Mutating a minibinder against a DUF4440 protein

The target was a DUF4440 domain-containing protein from Bacteroidia, possibly one domain of a longer chain: MIRIALILLIAFVSCTPKTNTMTNYQEEVKQTELAFAQMAKESGVAAAFLFFAAEDAVIMRNKQLIKGKVAIQTYFEENANSYRDIELKWHPDKIDVAASGDLAYTYGNYQLINHANGETSEGIFHTVWKRQSDGQWRFVWD

The starting design was an 82-residue minibinder: QSRGLSEDDEESEEEDRKTLEEITELIEASKTDEAAAEEGLAKIRETKKRGNPRLLFLVLLRAAYILPDPALFQRFADAVNN

Here is the predicted structure of the unmutated complex.
Amino acid sequence: MIRIALILLIAFVSCTPKTNTMTNYQEEVKQTELAFAQMAKESGVAAAFLFFAAEDAVIMRNKQLIKGKVAIQTYFEENANSYRDIELKWHPDKIDVAASGDLAYTYGNYQLINHANGETSEGIFHTVWKRQSDGQWRFVWD
Amino acid sequence: QSRGLSEDDEESEEEDRKTLEEITELIEASKTDEAAAEEGLAKIRETKKRGNPRLLFLVLLRAAYILPDPALFQRFADAVNN
């Protein structure tokens, strides 16, 4: 009798609501996007993308997938000249975090400025983020 | 076409490769060793005085790959860019 009641109390306590934590998760992902954009501004697009990439990240460039952080590093090393004069600016318009607090997507508009030729262009980004074992958010898809 | 790389070009590429690996090792050690961080920063500043933008870009990518802490990354990035 008493041991059954203790088991029920333990099970009930472990099912705490997460509604307040959802707003905190959304803020974490927002701050991650802002930090990503700031690093791209201050340190360059290549370094920012490489820093914020998860180990298993995938990026799409020229309709091809570059799979894994090692391959992404190699891609930026081999394309250094293409990224030297690129400025990329963005802000997330949408941030949505799974109830689990470990998966998110973001989207918004970006502006690309090529300082080598003075061209500007715009587009839409769509990024999937995963919380890593160290608690940091890194993208798994961009 | 020349019959090979000049001795100066080959020595410069080998020196850059060695410098990149030395700084990379210091970046790795900097995760747990402040003296390694300061030594790595000093080597980056020395490299910057020589005017080697390709080597500095590779160093920046090594820091971005290795370092999990954005504050520590930014210390190395500031040395590369400023």

The site lay mostly on the target's helices. It included a hydrophobic patch formed by Ala46, Ala47, Leu50, Phe51 and Phe76, with polar residues such as Glu42, Gln73 and Glu77 nearby and Gln136 and Arg138 on a strand. The binder met it with its third and fourth helices and the loop between them. All the structures here, and every gain, loss or tie in binding, were computed rather than measured.

The first trial was Q74M, in the binder's fourth helix, where Gln74 grazed the target's Glu42 and Ser43. With this mutation, the binder was predicted to bind more tightly. Met74 packed against Glu42, and the binder's Arg54 gained a hydrogen bond to the backbone of the target's Glu77. Methionine may lie better than an amide along the nonpolar stem of a glutamate. This became the best design so far.

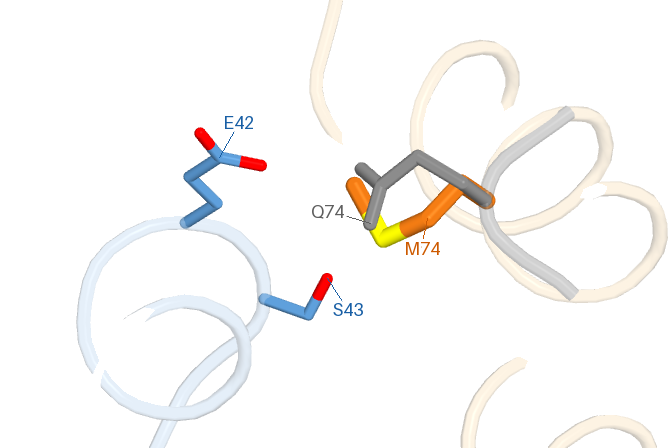
Q74M beside the target's Glu42 and Ser43, with the old side chain in gray, the new one in orange and target residues in blue. Here and below, any dashes link polar atoms that lie close in one sampled model; the description keeps to bonds found in a majority of the models.

Next came F73W. The binder's Phe73 rested on the target's Met39, Ser43 and Phe51. Binding was predicted to be far poorer, and the mutation was dropped. No reliable pose emerged, but tryptophan's double ring may be too large for a space that suited phenylalanine.

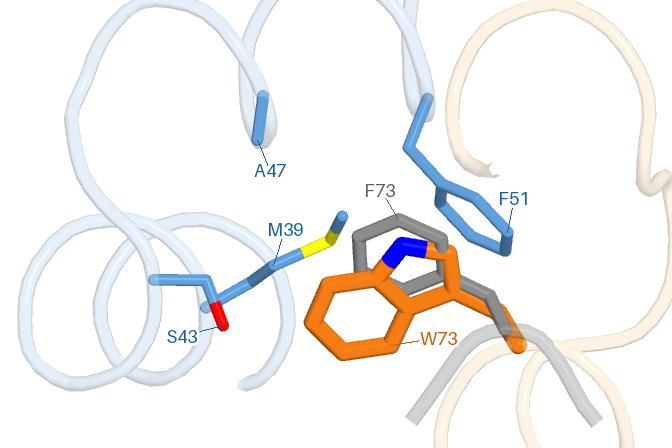
F73W with the target's Met39, Ser43, Ala47 and Phe51.

R17K changed an arginine in the binder's first helix that had no lasting contact with the target. It probably left the binder holding on just as tightly, by prediction, and was not kept. Lysine preserved the charge and likewise stayed off the interface.

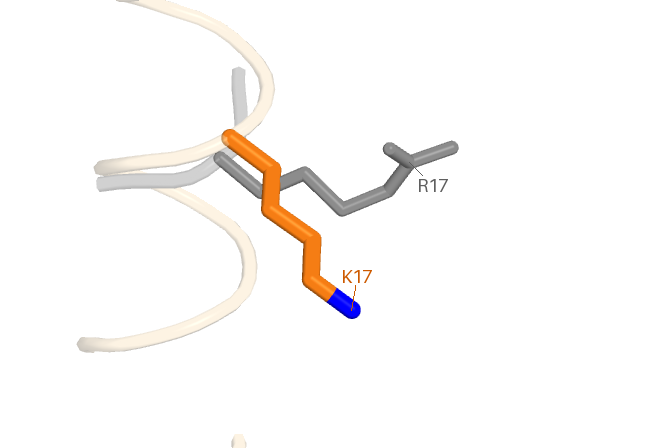
R17K, with no target residue near enough to draw.

L61V+N81Q changed two helices at once. The binder's Leu61 sat among the target's Ala46, Ala47, Leu50, Phe76 and Glu77, while its Asn81 by now only brushed Glu42 and Ser43. This sequence bound far more loosely in the prediction and was set aside. It had no dependable pose. The shorter valine may have left a cavity, though the trial could not separate the two mutations.

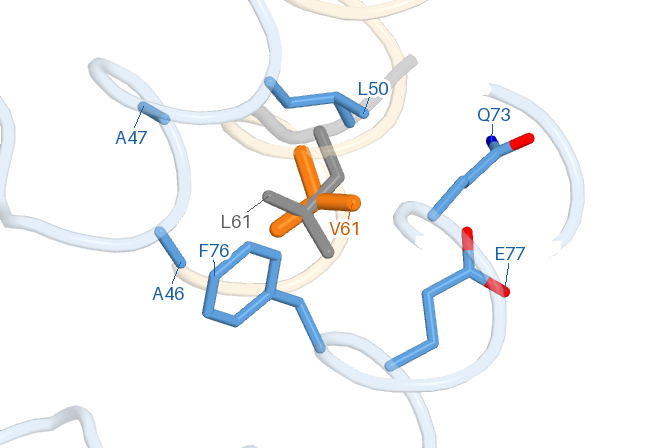
L61V with the target's Ala46, Ala47, Leu50, Gln73, Phe76 and Glu77.

In R54Y+A64L, the binder's Arg54 had been hydrogen bonded to the backbone of the target's Glu77, and its Ala64 lay against Ala47, Leu50 and Phe51. The variant was predicted to bind much more loosely and was rejected. It could not be placed with confidence. Leucine may have crowded a spot sized for a methyl group, and losing the arginine could also have mattered.

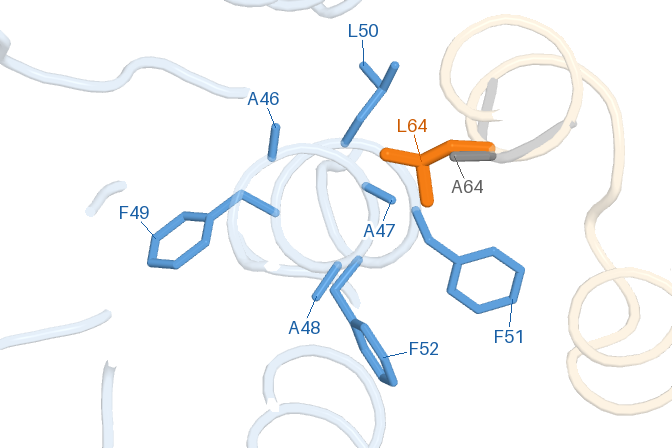
A64L laid onto the earlier design's pose, near the target's Ala47, Leu50 and Phe51.

P70M replaced a proline at the start of the binder's fourth helix that touched the target's Phe51. Binding was expected to be comparable, so proline stayed. Met70 reached further, adding Ala35, Met39 and Phe52. The binder's Arg62 formed a salt bridge with the target's Glu77, while Arg54 lost its hydrogen bond there. The wider contact brought no evident net benefit.

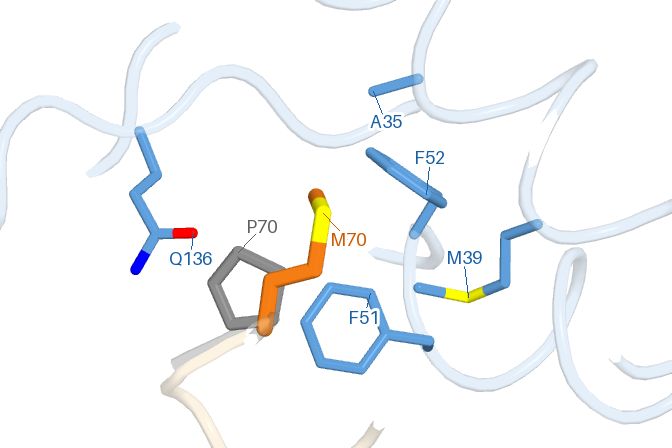
P70M with the target's Ala35, Met39, Phe51, Phe52 and Gln136.

K43M+L58K paired the binder's Lys43, in the second helix and clear of the target, with its Leu58, which packed against the target's Glu77. Together they were predicted to tighten binding, and both were carried forward in the new best design so far. Met43 stayed off the interface, and Lys58 hardly touched Glu77. The binder's Tyr65 gained a hydrogen bond to the target's Glu55, while Arg54 lost its bond to Glu77 and the Pro68 backbone lost one to Arg138. A positive charge near a glutamate may have helped, but the contacts did not explain the gain, and neither mutation was tested alone.

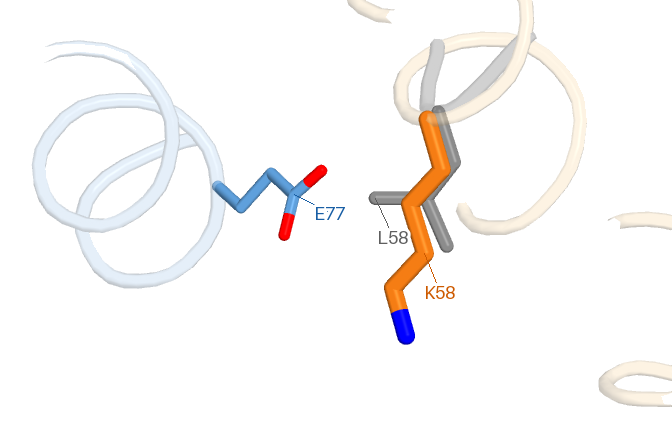
L58K beside the target's Glu77.

P68T altered the binder's loop, where the backbone of Pro68 hydrogen bonded to the target's Gln136. The sequence bound with about the same predicted tightness and was not adopted. The Thr68 backbone bonded to both Gln136 and Arg138, while the link from the binder's Tyr65 to Glu55 disappeared. Because this position bonded through its backbone, the side chain may have mattered little.

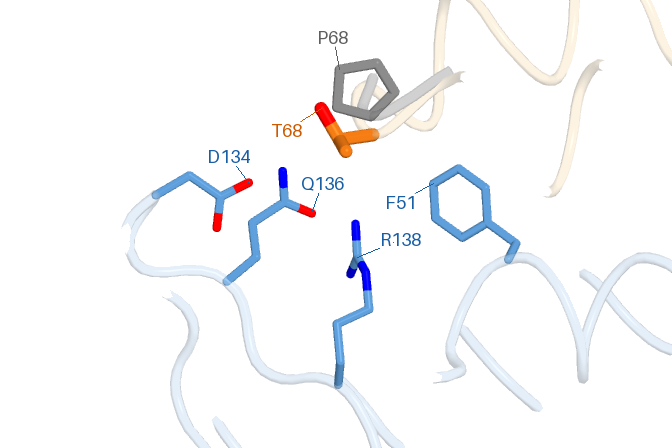
P68T with the target's Phe51, Asp134, Gln136 and Arg138.

P68T+P70M removed both of these binder prolines, one bonded to the target's Gln136 and the other touching Phe51. The binder was predicted to bind much as before, and the pair was left behind. Thr68 held the Gln136 bond, Met70 lay on Ala35, Met39 and Phe51, and Tyr65 again let go of Glu55. Apparently this corner did not depend on proline's rigidity.

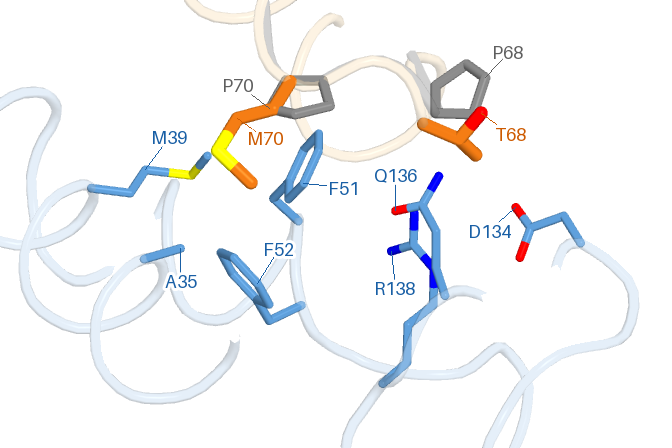
P68T+P70M with the target's Ala35, Met39, Phe51, Phe52, Gln136 and Arg138.

L60S+A64V changed neighboring turns of the binder's third helix. Leu60 touched the target's Ala47, as did Ala64, which also met Leu50 and Phe51. Predicted binding was far poorer, and the pair was discarded. With no trustworthy pose, the cause was uncertain: serine could have removed hydrophobic cover, valine could have added unwelcome bulk, or both.

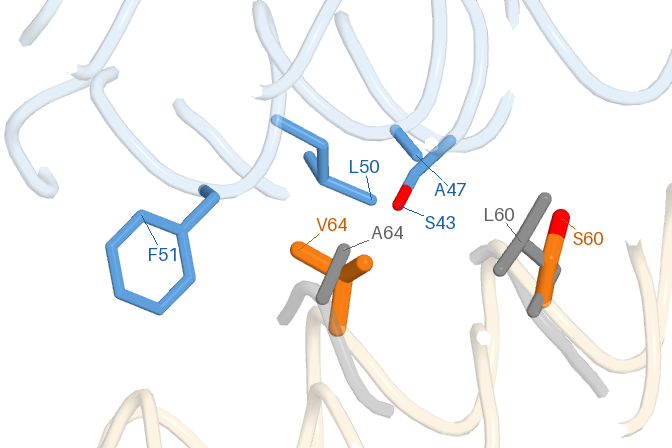
L60S+A64V with the target's Ser43, Ala47, Leu50 and Phe51.

L61F+R62Y put aromatic rings in place of the binder's Leu61, nestled in the hydrophobic patch, and Arg62, which skimmed the target's Gln73 and Glu77. This probably left the binder binding far less tightly, according to the prediction, and it was not kept. No convincing pose was found. A rigid phenyl ring may not fit where leucine did, although the tyrosine could share the blame.

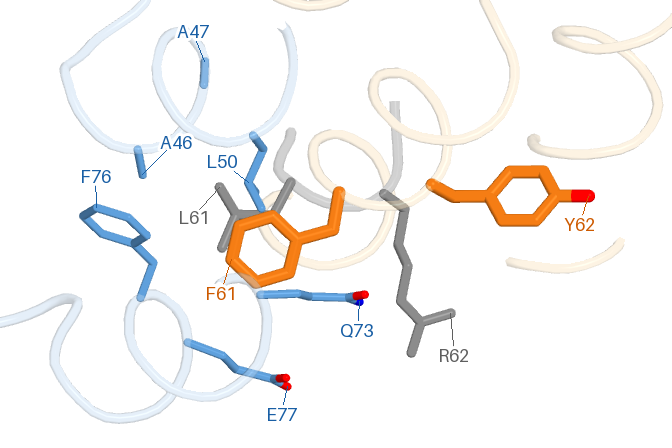
L61F+R62Y with the target's Ala46, Ala47, Leu50, Gln73, Phe76 and Glu77.

L61I then changed that leucine alone, in its seat among the target's Ala46, Ala47, Leu50, Phe76 and Glu77. The sequence bound far more loosely in the prediction, so leucine stayed. Ile61 retained Ala46 and Glu77 but lost Ala47, Leu50 and Phe76. Elsewhere, the binder's Met74 picked up the target's Met39, and Tyr65 lost its bond to Glu55. Isoleucine is the same size as leucine but branches closer to the backbone, so the pocket seemed to select for shape, a reading that also fits the valine and phenylalanine variants.

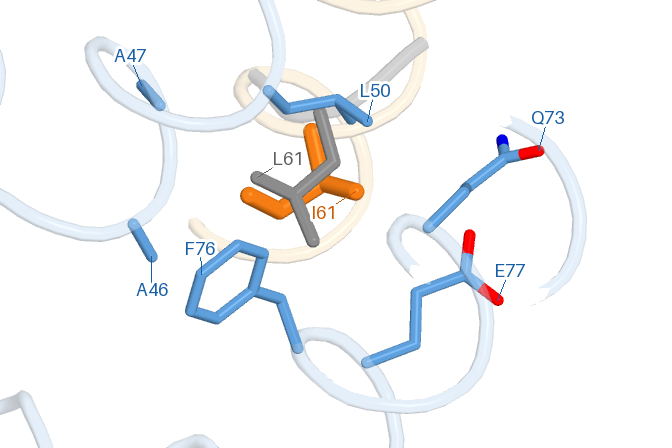
L61I with the target's Ala46, Ala47, Leu50, Gln73, Phe76 and Glu77.

Y65A cut back a binder tyrosine that lay across the target's Leu50, Lys69, Val70 and Gln73 and hydrogen bonded to Glu55. The binder was predicted to bind about as before, and the mutation was not taken up. Ala65 touched only Leu50, while the Pro68 backbone regained its bond to the target's Arg138. Either the tyrosine contributed less than its contacts suggested, or the restored bond compensated.

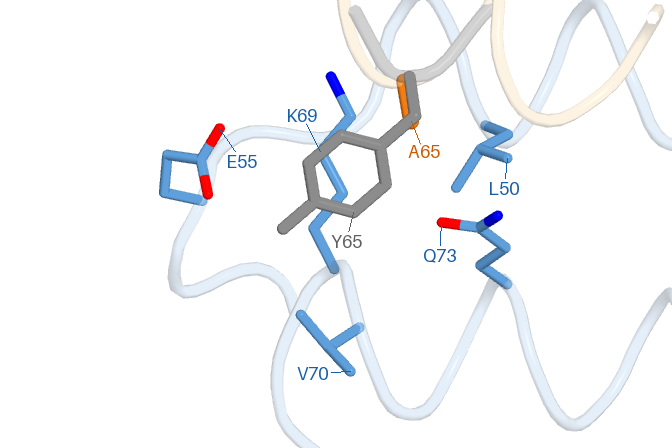
Y65A with the target's Leu50, Glu55, Lys69, Val70 and Gln73.

Y65A+P68T combined that truncation with a change to the loop proline bonded to the target's Gln136. Binding was again expected to be comparable, and the best design so far stood. Ala65 kept Leu50, and the Thr68 backbone bonded to Gln136 and Arg138. The two mutations seemed no more useful together than apart.

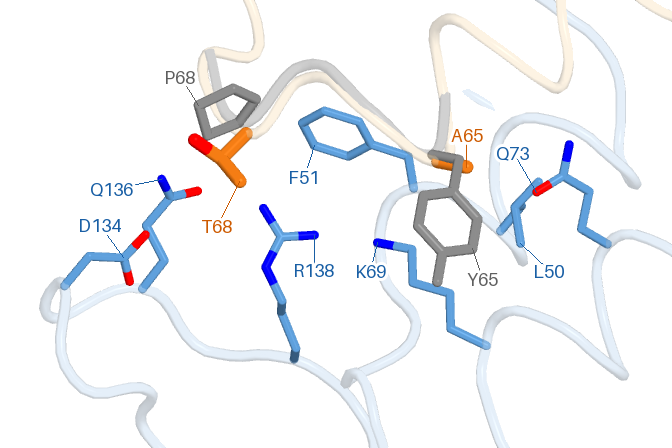
Y65A+P68T with the target's Leu50, Phe51, Lys69, Gln73, Gln136 and Arg138.

E25A removed a charge from the binder's first helix, at a position with no steady hold on the target. It left predicted binding about as tight and was not kept. The alanine made no lasting contact either, which probably explains the tie.

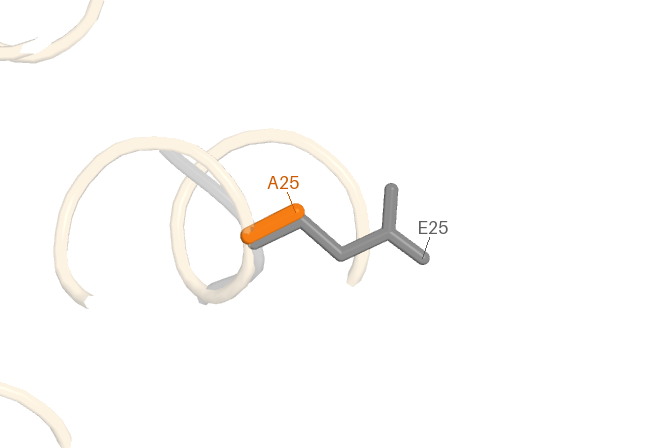
E25A, with no target residue close enough to show.

A64D+P70L changed the binder's Ala64, against the target's Ala47, Leu50 and Phe51, and its Pro70, also against Phe51. The sequence bound much more loosely in the prediction and was rejected. It gave no reliable pose. Since position 70 had accepted methionine, suspicion fell on the aspartate, which would push a larger, charged group into a hydrophobic patch, but this trial did not isolate it.

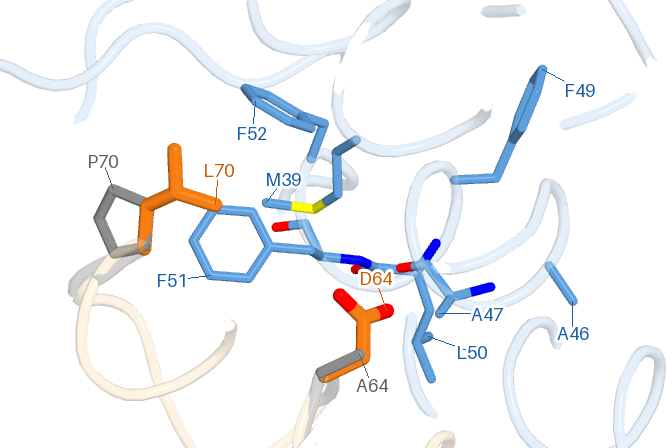
A64D+P70L laid onto the earlier design's pose, near the target's Met39, Ala47, Leu50, Phe51 and Phe52.

R62N+P70W replaced the binder's Arg62, in light contact with the target's Gln73 and Glu77, and Pro70, on Phe51. The variant was predicted to bind roughly as before and was not adopted. Asn62 hydrogen bonded to Gln73, and the binder's Leu61 took over packing against that residue from Tyr65. Trp70 left Phe51 for Gln38, Met39 and Phe52. Room for so large a ring suggested that position 70 sat at an open edge.

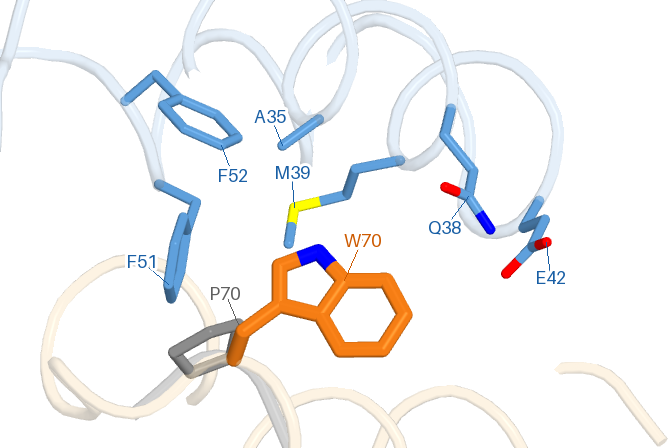
P70W with the target's Ala35, Gln38, Met39, Glu42, Phe51 and Phe52.

S2N changed a serine near the binder's N-terminus that made no steady contact with the target. Predicted binding was comparable, and serine stayed. Asparagine was equally uninvolved, so there was probably little to gain or lose.

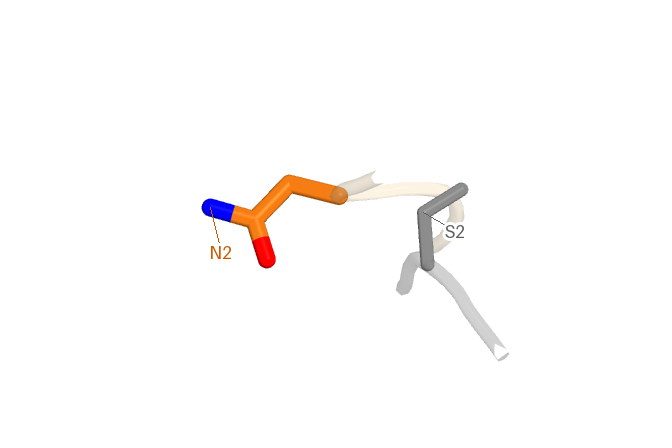
S2N, shown with the old binder laid onto the new pose and no target residue near enough to draw.

R17K+Y65A combined the binder's Arg17, away from the site, with its Tyr65, which stretched from the target's Leu50 to Gln73 and bonded to Glu55. The pair left predicted binding essentially unchanged and was not kept. Lys17 stayed clear, Ala65 touched Leu50, and the Pro68 backbone recovered its bond to Arg138, much as with Y65A alone.

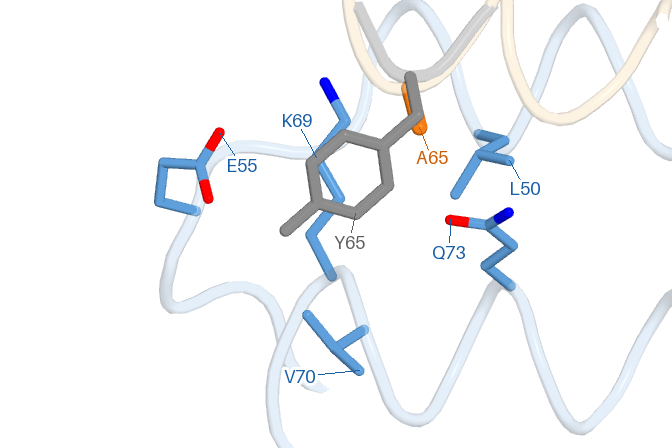
Y65A with the target's Leu50, Glu55, Lys69, Val70 and Gln73.

The best design overall carried K43M+L58K+Q74M. It had a confidently modelled interface and was predicted to bind far better than the starting design: QSRGLSEDDEESEEEDRKTLEEITELIEASKTDEAAAEEGLAMIRETKKRGNPRLLFKVLLRAAYILPDPALFMRFADAVNN

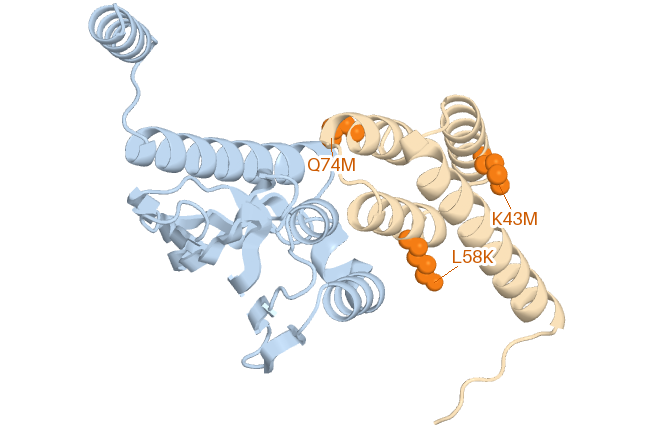
The whole final complex, with the target in pale blue, the binder in pale orange and the side chains that differ from the start as orange spheres.

For this target, the predictions favored a closely fitted hydrophobic core. They called for leucine at binder position 61, against the target's Ala46, Ala47, Leu50 and Phe76, and phenylalanine rather than tryptophan at 73, against Met39, Ser43 and Phe51. Alanine looked safest at 64 and leucine at 60, though both were changed only alongside other mutations. The binder's Phe57 also packed into the site but was never varied.

Around that core, the predictions favored methionine at binder position 74, beside the target's Glu42, and Lys58 together with Met43. Positions 65, 68 and 70 tolerated quite different side chains, and extra contacts there brought no predicted gain. The changes to avoid were reshaping Leu61, enlarging Phe73 and, less certainly, putting bulk or charge in place of Ala64.